# A nanobody on the surface of the toxin RelE

The surface that this nanobody covered lay on RelE, an addiction module toxin from Pseudomonadota. It took in a strand near the start of the target's chain and the helices that follow, where hydrophobic side chains sat among charged and polar ones. Let us see what that surface asked of a binder.

The target sequence: MTYSLRIRIEAEQDLSEAYHYYQDCRAGLGDEFLLCIEATLATITRQPSLYISVHRNVHRALIHRFPFGVFYFVEDDHIIVVAVMHMRRSPQFWRERVN

The starting nanobody: EVQLVESGGGVVQPGGSLRLSCAASGFDFGIFNMHWVRQAPGKGPEWVSSIRSGGGPTLYADSVKGRFTISRDNSKNTLYLQMNSLRPEDTALYYCARTLSLLPSYINLELLLAYSSQGTLVTVSS

Every structure we will discuss was computed, and every effect on binding came from a calculated assessment of the interface, with nothing measured. Each design was made from the best one so far, the incumbent, and compared with it. Mutations were always in the binder, and residues are numbered sequentially along each chain, without an antibody numbering scheme.

## 1. p.Ile31His

We begin with binder Ile31, which nestled against target Leu15, Ser16, Tyr19 and Leu34. With histidine there, the design ranked far lower, and the model could not place it reliably. A polar ring was probably a poor match for this largely hydrophobic patch.

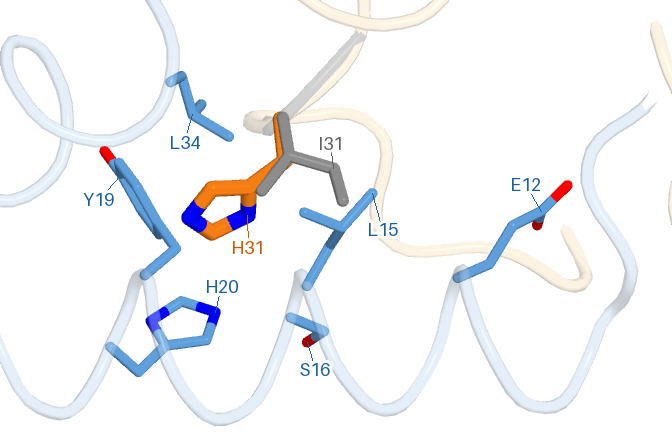
The p.Ile31His variant on the earlier pose, with the old side chain gray, the new orange, and target residues, including Leu15, Tyr19 and Leu34, blue. These views use one predicted model apiece and draw its polar contacts as dashes; the text follows the consensus of the predictions, so the two can differ.

## 2. p.Ile31Ala

The same isoleucine, on the same patch, was next cut back to alanine. This was a much poorer predicted binder, again without a trustworthy pose. Alanine is nonpolar, but its lone methyl group presumably left too much space unfilled.

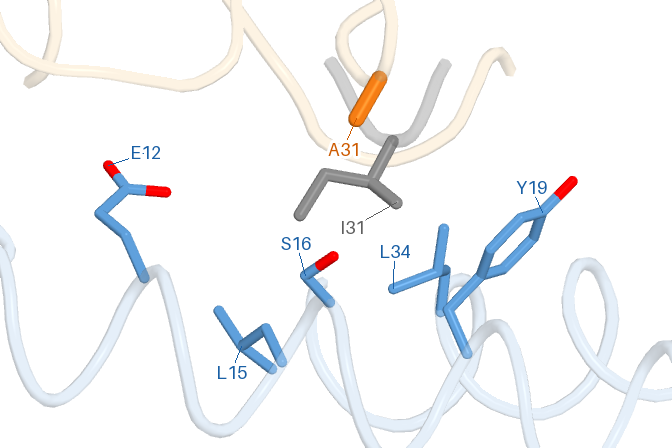
The p.Ile31Ala mutation beside target Leu15, Ser16, Tyr19 and Leu34.

## 3. p.Leu100Arg

Binder Leu100, which rested on target Ile7, Leu15 and Leu41, became arginine. By the model, the design was far less likely to bind. No dependable pose emerged, but burying a long, charged side chain among hydrocarbon groups would be expected to cost a great deal.

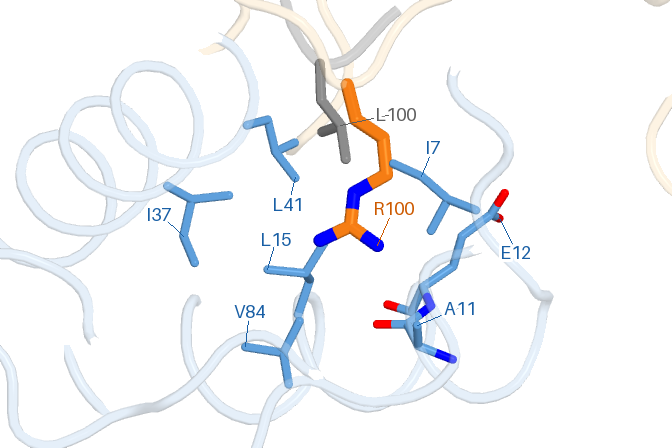
The p.Leu100Arg variant on the earlier pose, among target Ile7, Leu15 and Leu41.

## 4. p.Asp28Ser

Now consider a polar contact. Serine replaced binder Asp28, which lay against target Ser16 and hydrogen-bonded to both it and target His20. The design ranked lower, and its placement was uncertain. Shorter and uncharged, serine probably could not reproduce the carboxylate's hydrogen bonds.

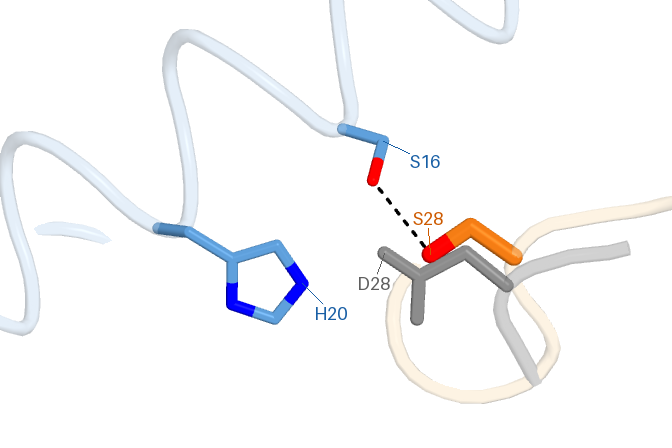
The p.Asp28Ser mutation with target Ser16 and His20.

## 5. p.Tyr106Asp

Binder Tyr106 only grazed target Ala42 and Thr45. With aspartate in its place, the design ranked higher and became the incumbent. The aspartate made no consistent contact with the target, so the contacts did not explain the gain. Perhaps a small, readily hydrated group suited this edge better than a bulky ring.

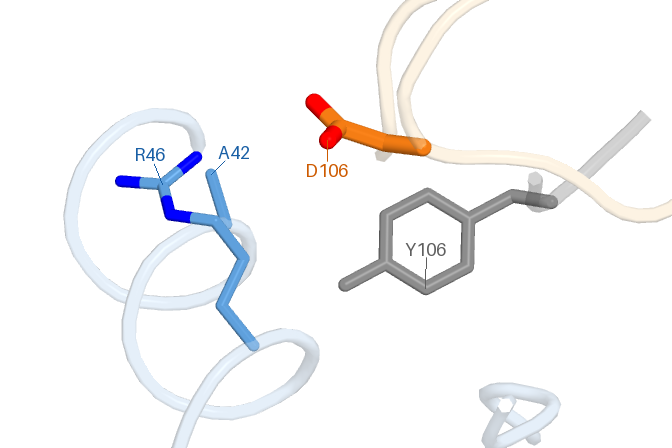
The p.Tyr106Asp mutation near target Ala42 and Arg46, with the old binder on the new pose.

## 6. p.Asp28Ser and p.Arg52Asn

Here serine again replaced binder Asp28, the partner of target Ser16 and His20. Asparagine also replaced binder Arg52, which leaned on target Leu35 and formed a salt bridge with target Glu38. Predicted binding was far poorer, and no pose was convincing. Losing the salt bridge may have compounded the damage at position 28, although p.Arg52Asn was not tried alone.

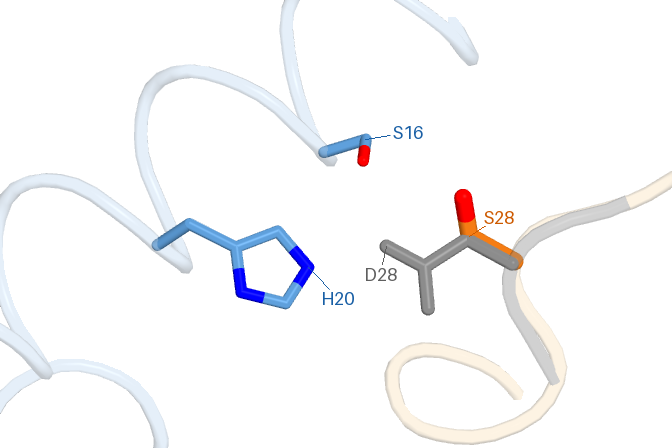
The p.Asp28Ser mutation near target Ser16 and His20, with the variant on the earlier pose.

## 7. p.Leu111Gln

Over at the strand, binder Leu111 sat against target Ser4 and was exchanged for glutamine. The result was a better predicted binder, and it was carried forward. Glutamine made only glancing contact with target Ser4, Arg6 and His78. An amide plausibly suited these polar neighbours better than leucine did.

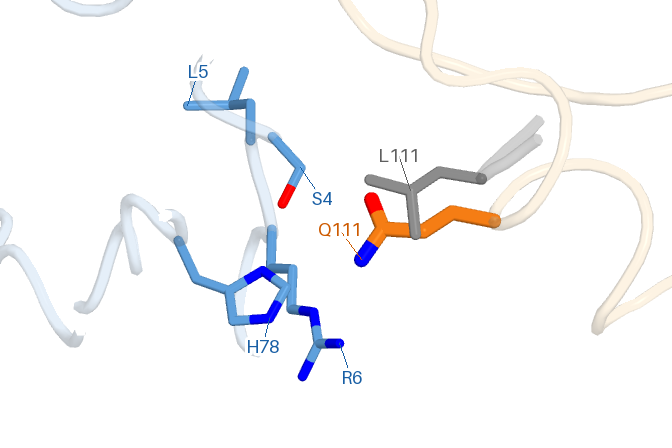
The p.Leu111Gln mutation beside target Ser4, Leu5, Arg6 and His78.

## 8. p.Gln111Asn

That glutamine, lightly touching target Ser4, Arg6 and His78, was then shortened to asparagine. The design ranked lower. Asparagine brushed target Ser4 and Leu5, while the backbone of binder Leu102 gained a hydrogen bond to target Glu38 and binder Leu103 settled on target Ala42. Added contacts thus did not guarantee improvement. Since the amide was retained, reach seemed to matter alongside polarity.

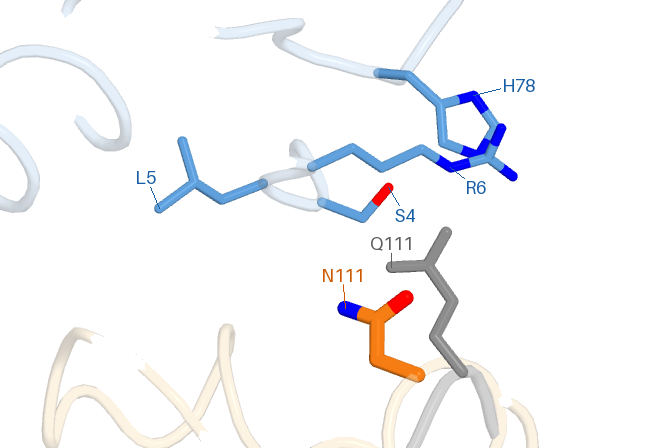
The p.Gln111Asn mutation beside target Ser4, Leu5, Arg6 and His78.

## 9. p.Gly54Ser

Serine took the place of binder Gly54, which scarcely reached target Asp31. The model judged this design more likely to bind, making it the incumbent. The serine pressed against target Asp31. Elsewhere, binder Asn33 regained a hydrogen bond to target Glu38 seen in the starting design, and binder Gln111 formed one to the backbone of target Leu5. Serine may have both filled a gap and steadied a flexible loop.

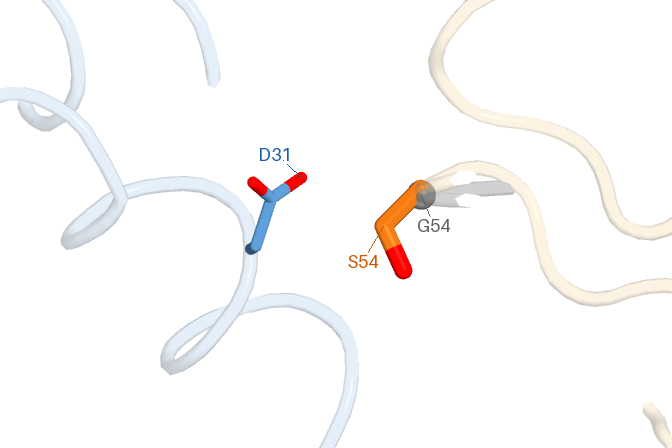
The p.Gly54Ser mutation with target Asp31.

## 10. p.Phe32Val

Binder Phe32, which lay against target Glu12, was reduced to valine. This made a poorer predicted binder. Valine hardly met the glutamate, the hydrogen bonds just gained disappeared, and binder Leu100 lost target Leu41. Binder Leu102 and Leu103 picked up contacts without making good the loss. The ring probably helped to seat its neighbours.

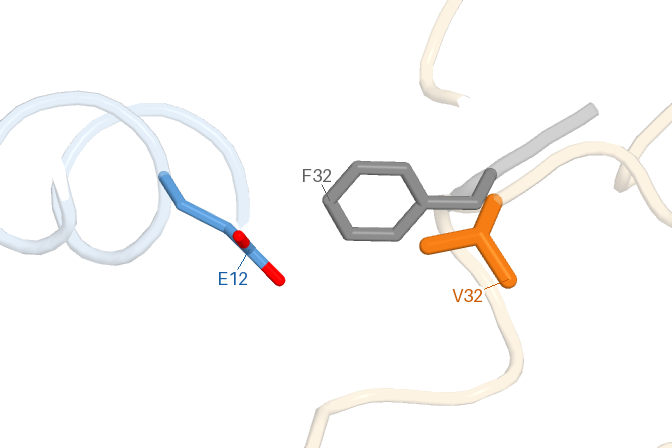
The p.Phe32Val mutation with target Glu12.

## 11. p.Ser101Ala

Binder Ser101 had only faint contact with target Glu38, and alanine removed its hydroxyl. The ranking stayed about level, so the incumbent remained. Alanine touched the glutamate just as lightly, suggesting that the hydroxyl had contributed little.

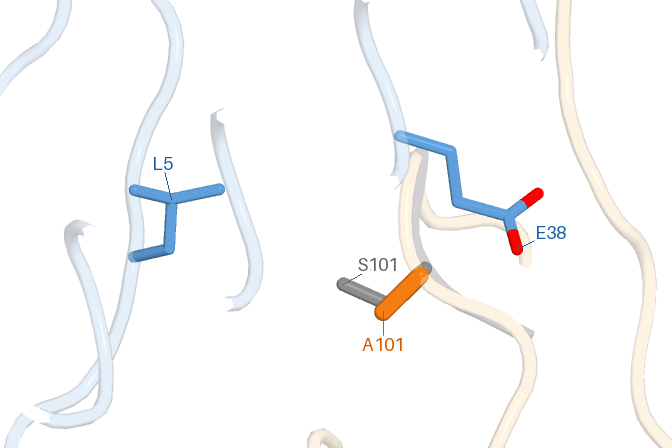
The p.Ser101Ala mutation near target Leu5 and Glu38.

## 12. p.Ser101Thr and p.Leu103Tyr

The same serine, at the fringe of target Glu38, became threonine, while binder Leu103, which had no regular partner on the target, became tyrosine. Together they ranked higher, and both were kept. Threonine rested on target Leu41, tyrosine skimmed target Glu38, and binder Asp106 now sat against target Ala42. Threonine's extra methyl may have extended the hydrophobic contact, but we cannot credit either mutation separately.

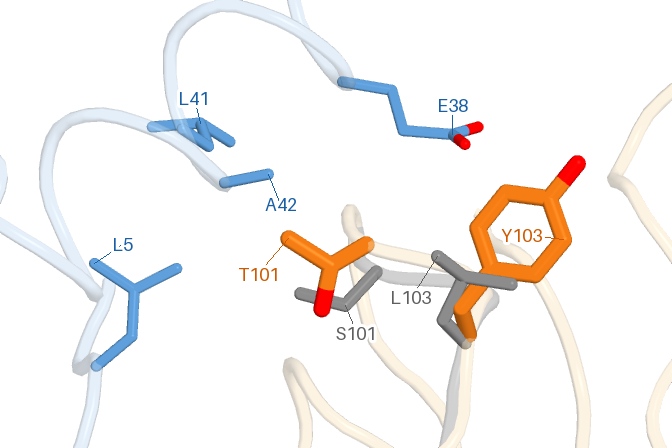
The p.Ser101Thr and p.Leu103Tyr mutations with target Leu5, Glu38, Leu41 and Ala42.

## 13. p.Arg52Ile

We return to binder Arg52, lying on target Leu35 and paired with target Glu38. Changing it alone to isoleucine left the design far less likely to bind, by the model. Isoleucine found no lasting contact, and binder Ser54, Thr101 and Asp106 lost their packing, although the binder Leu102 backbone gained a hydrogen bond to target Glu38. This site apparently needed arginine's length, its positive charge, or both.

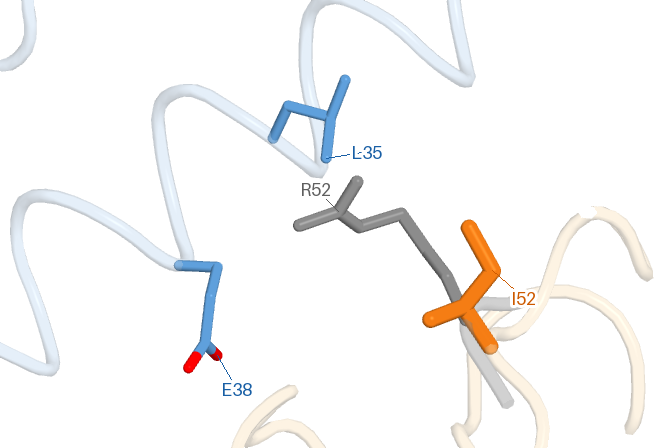
The p.Arg52Ile mutation with target Leu35 and Glu38.

## 14. p.Leu100Ile

Binder Leu100, on target Ile7, Leu15 and Leu41, was swapped for its isomer. The design ranked lower. Isoleucine touched the same residues, but binder Ser54 lost its packing on target Asp31, and binder Asp106 lost both target Ala42 and a salt bridge it had by then formed with target Arg46. Binder Thr101 and Leu102 gained contacts with target Glu38. Branching nearer the backbone may have shifted how the loop sat.

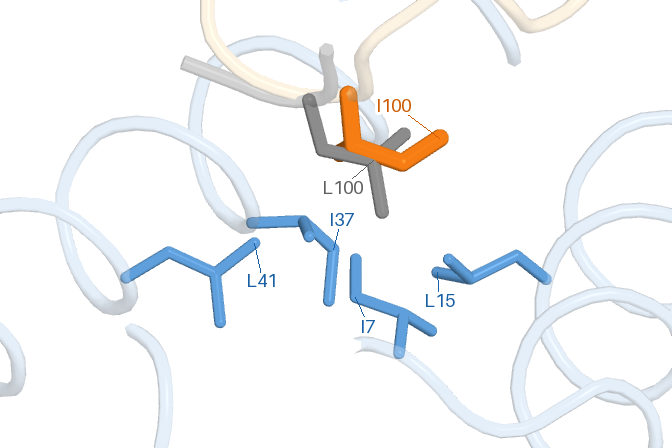
The p.Leu100Ile mutation among target Ile7, Leu15, Ile37 and Leu41.

## 15. p.Leu102Val and p.Asp106Phe

Valine replaced binder Leu102, which just reached target Glu38, and phenylalanine replaced binder Asp106, the partner of target Ala42 and Arg46. The pair gave a poorer predicted binder. Valine grazed target Leu5, and phenylalanine held no stable contact. Binder Arg98 lost its salt bridge with target Glu12, binder Leu100 traded target Leu41 for Glu12, and binder Gln111 no longer rested on target Ser4. The lost charge pairs were a plausible cause, though this design could not apportion blame between the mutations.

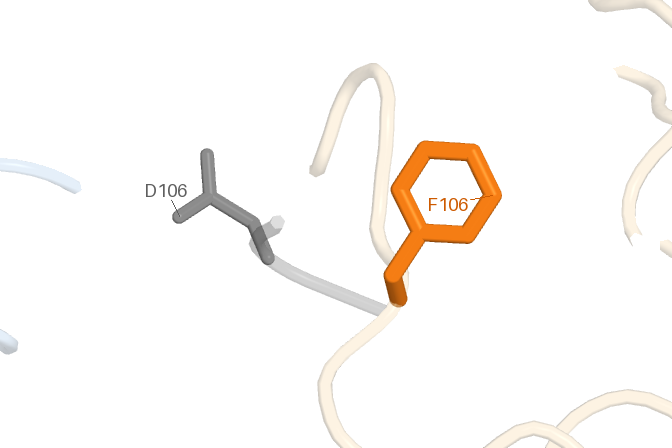
The p.Asp106Phe mutation, with the old binder on the new pose and no target residue near enough to draw.

## 16. p.Thr101Met

Binder Thr101, against target Leu41, was lengthened to methionine. Predicted binding was essentially unchanged, and threonine stayed. Methionine reached target Leu41 and Ala42, but binder Asp106 lost target Ala42 and Arg46 and approached the like charge of target Glu38. Binder Gln111 also lost its packing on target Ser4. Gains and losses may have roughly cancelled.

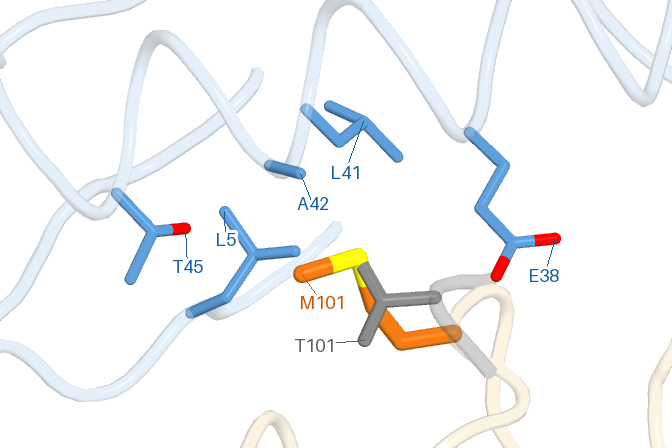
The p.Thr101Met mutation near target Glu38, Leu41, Ala42 and Thr45.

## 17. p.Ile31Val

Back on the patch of target Leu15, Ser16, Tyr19 and Leu34, binder Ile31 became valine. The design ranked about the same and did not displace the incumbent. Valine retained contact with target Tyr19 and Leu34. Unlike alanine or histidine, it apparently supplied enough nonpolar bulk in a suitable shape.

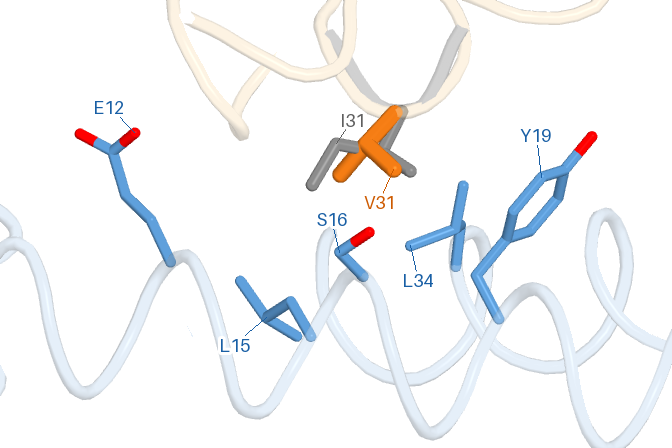
The p.Ile31Val mutation beside target Leu15, Ser16, Tyr19 and Leu34.

## 18. p.Asp106Phe

This time phenylalanine replaced binder Asp106, which touched target Ala42 and paired with target Arg46, without a companion mutation. The model rated the design less likely to bind. The ring found no steady partner, binder Thr101 moved from target Leu41 to Glu38, and binder Tyr115 lost its hydrogen bond to target Arg6. The missing salt bridge probably mattered, but aspartate had outranked tyrosine without it, so an aromatic ring may itself have been unsuitable here.

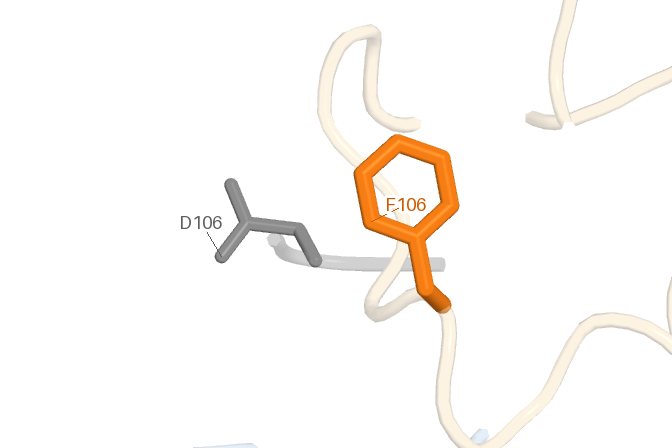
The p.Asp106Phe mutation, with the old binder on the new pose and no target residue within drawing range.

## 19. p.Asn108Phe and p.Tyr115Phe

Binder Asn108 skimmed target Thr2, Tyr3 and Ser4, while binder Tyr115 lay against target Arg6 and hydrogen-bonded to it. Both became phenylalanine, and the design ranked lower. Neither ring engaged the target consistently, and binder Asp106 lost its partners, despite new contacts from binder Thr101, Leu102 and Ile107. Removing the tyrosine hydroxyl offered one explanation, but the mutations were not separated.

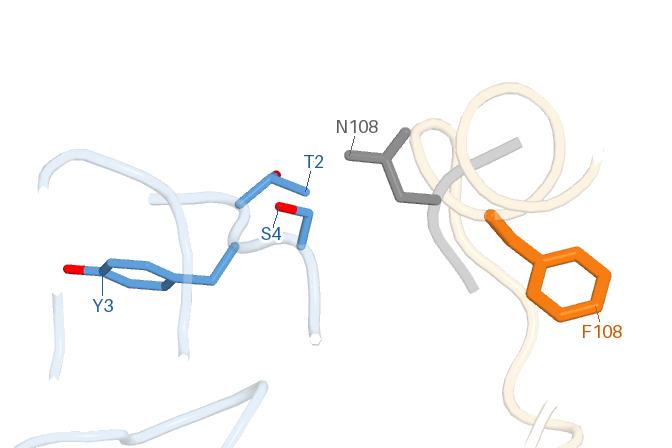
The p.Asn108Phe mutation near target Thr2, Tyr3 and Ser4.

## What this target wanted from a binder

The best overall was design 12, which ranked far higher than the start. It carried p.Gly54Ser, p.Ser101Thr, p.Leu103Tyr, p.Tyr106Asp and p.Leu111Gln, and its interface was predicted with confidence.

The final sequence: EVQLVESGGGVVQPGGSLRLSCAASGFDFGIFNMHWVRQAPGKGPEWVSSIRSSGGPTLYADSVKGRFTISRDNSKNTLYLQMNSLRPEDTALYYCARTLTLYPSDINLEQLLAYSSQGTLVTVSS

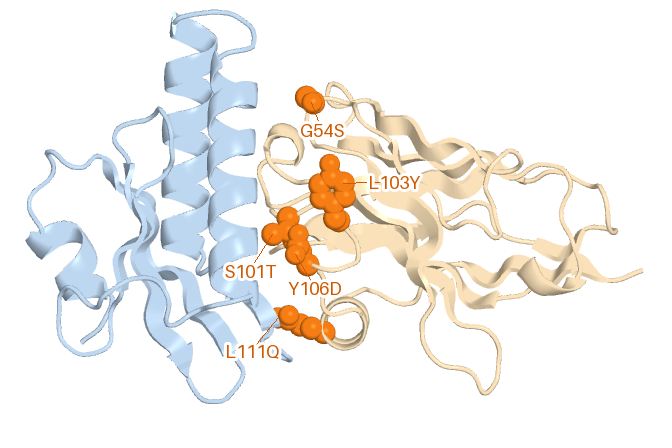
The whole final complex, with the target pale blue, the binder pale orange, and side chains that differ from the start as orange spheres.

So what should you take away? At the centre, the predictions favored well-fitted hydrophobic side chains: isoleucine or valine at binder position 31, against target Tyr19 and Leu34, and leucine at binder position 100, against target Ile7, Leu15 and Leu41. They also preferred the ring of binder Phe32 to valine.

Around that centre, they favored complementary polar groups: binder Arg52 for target Glu38, binder Asp28 for target Ser16 and His20, and binder Asp106 near target Arg46. Serine did better than glycine at binder position 54, and glutamine was the best residue tried at 111, beside the target's strand. Binder Asn33, Arg98 and Tyr115 also made polar contacts, with target Glu38, Glu12 and Arg6 respectively, but their individual worth was untested. Binder position 101 was comparatively tolerant.

The predictions argued against a tiny or polar side chain at binder position 31, arginine or even isoleucine at 100, shorter neutral residues at 28 and 52, and aromatic rings at 106. Finally, look beyond the mutated residue: in these models, a side chain could keep all its partners while useful contacts slipped away elsewhere.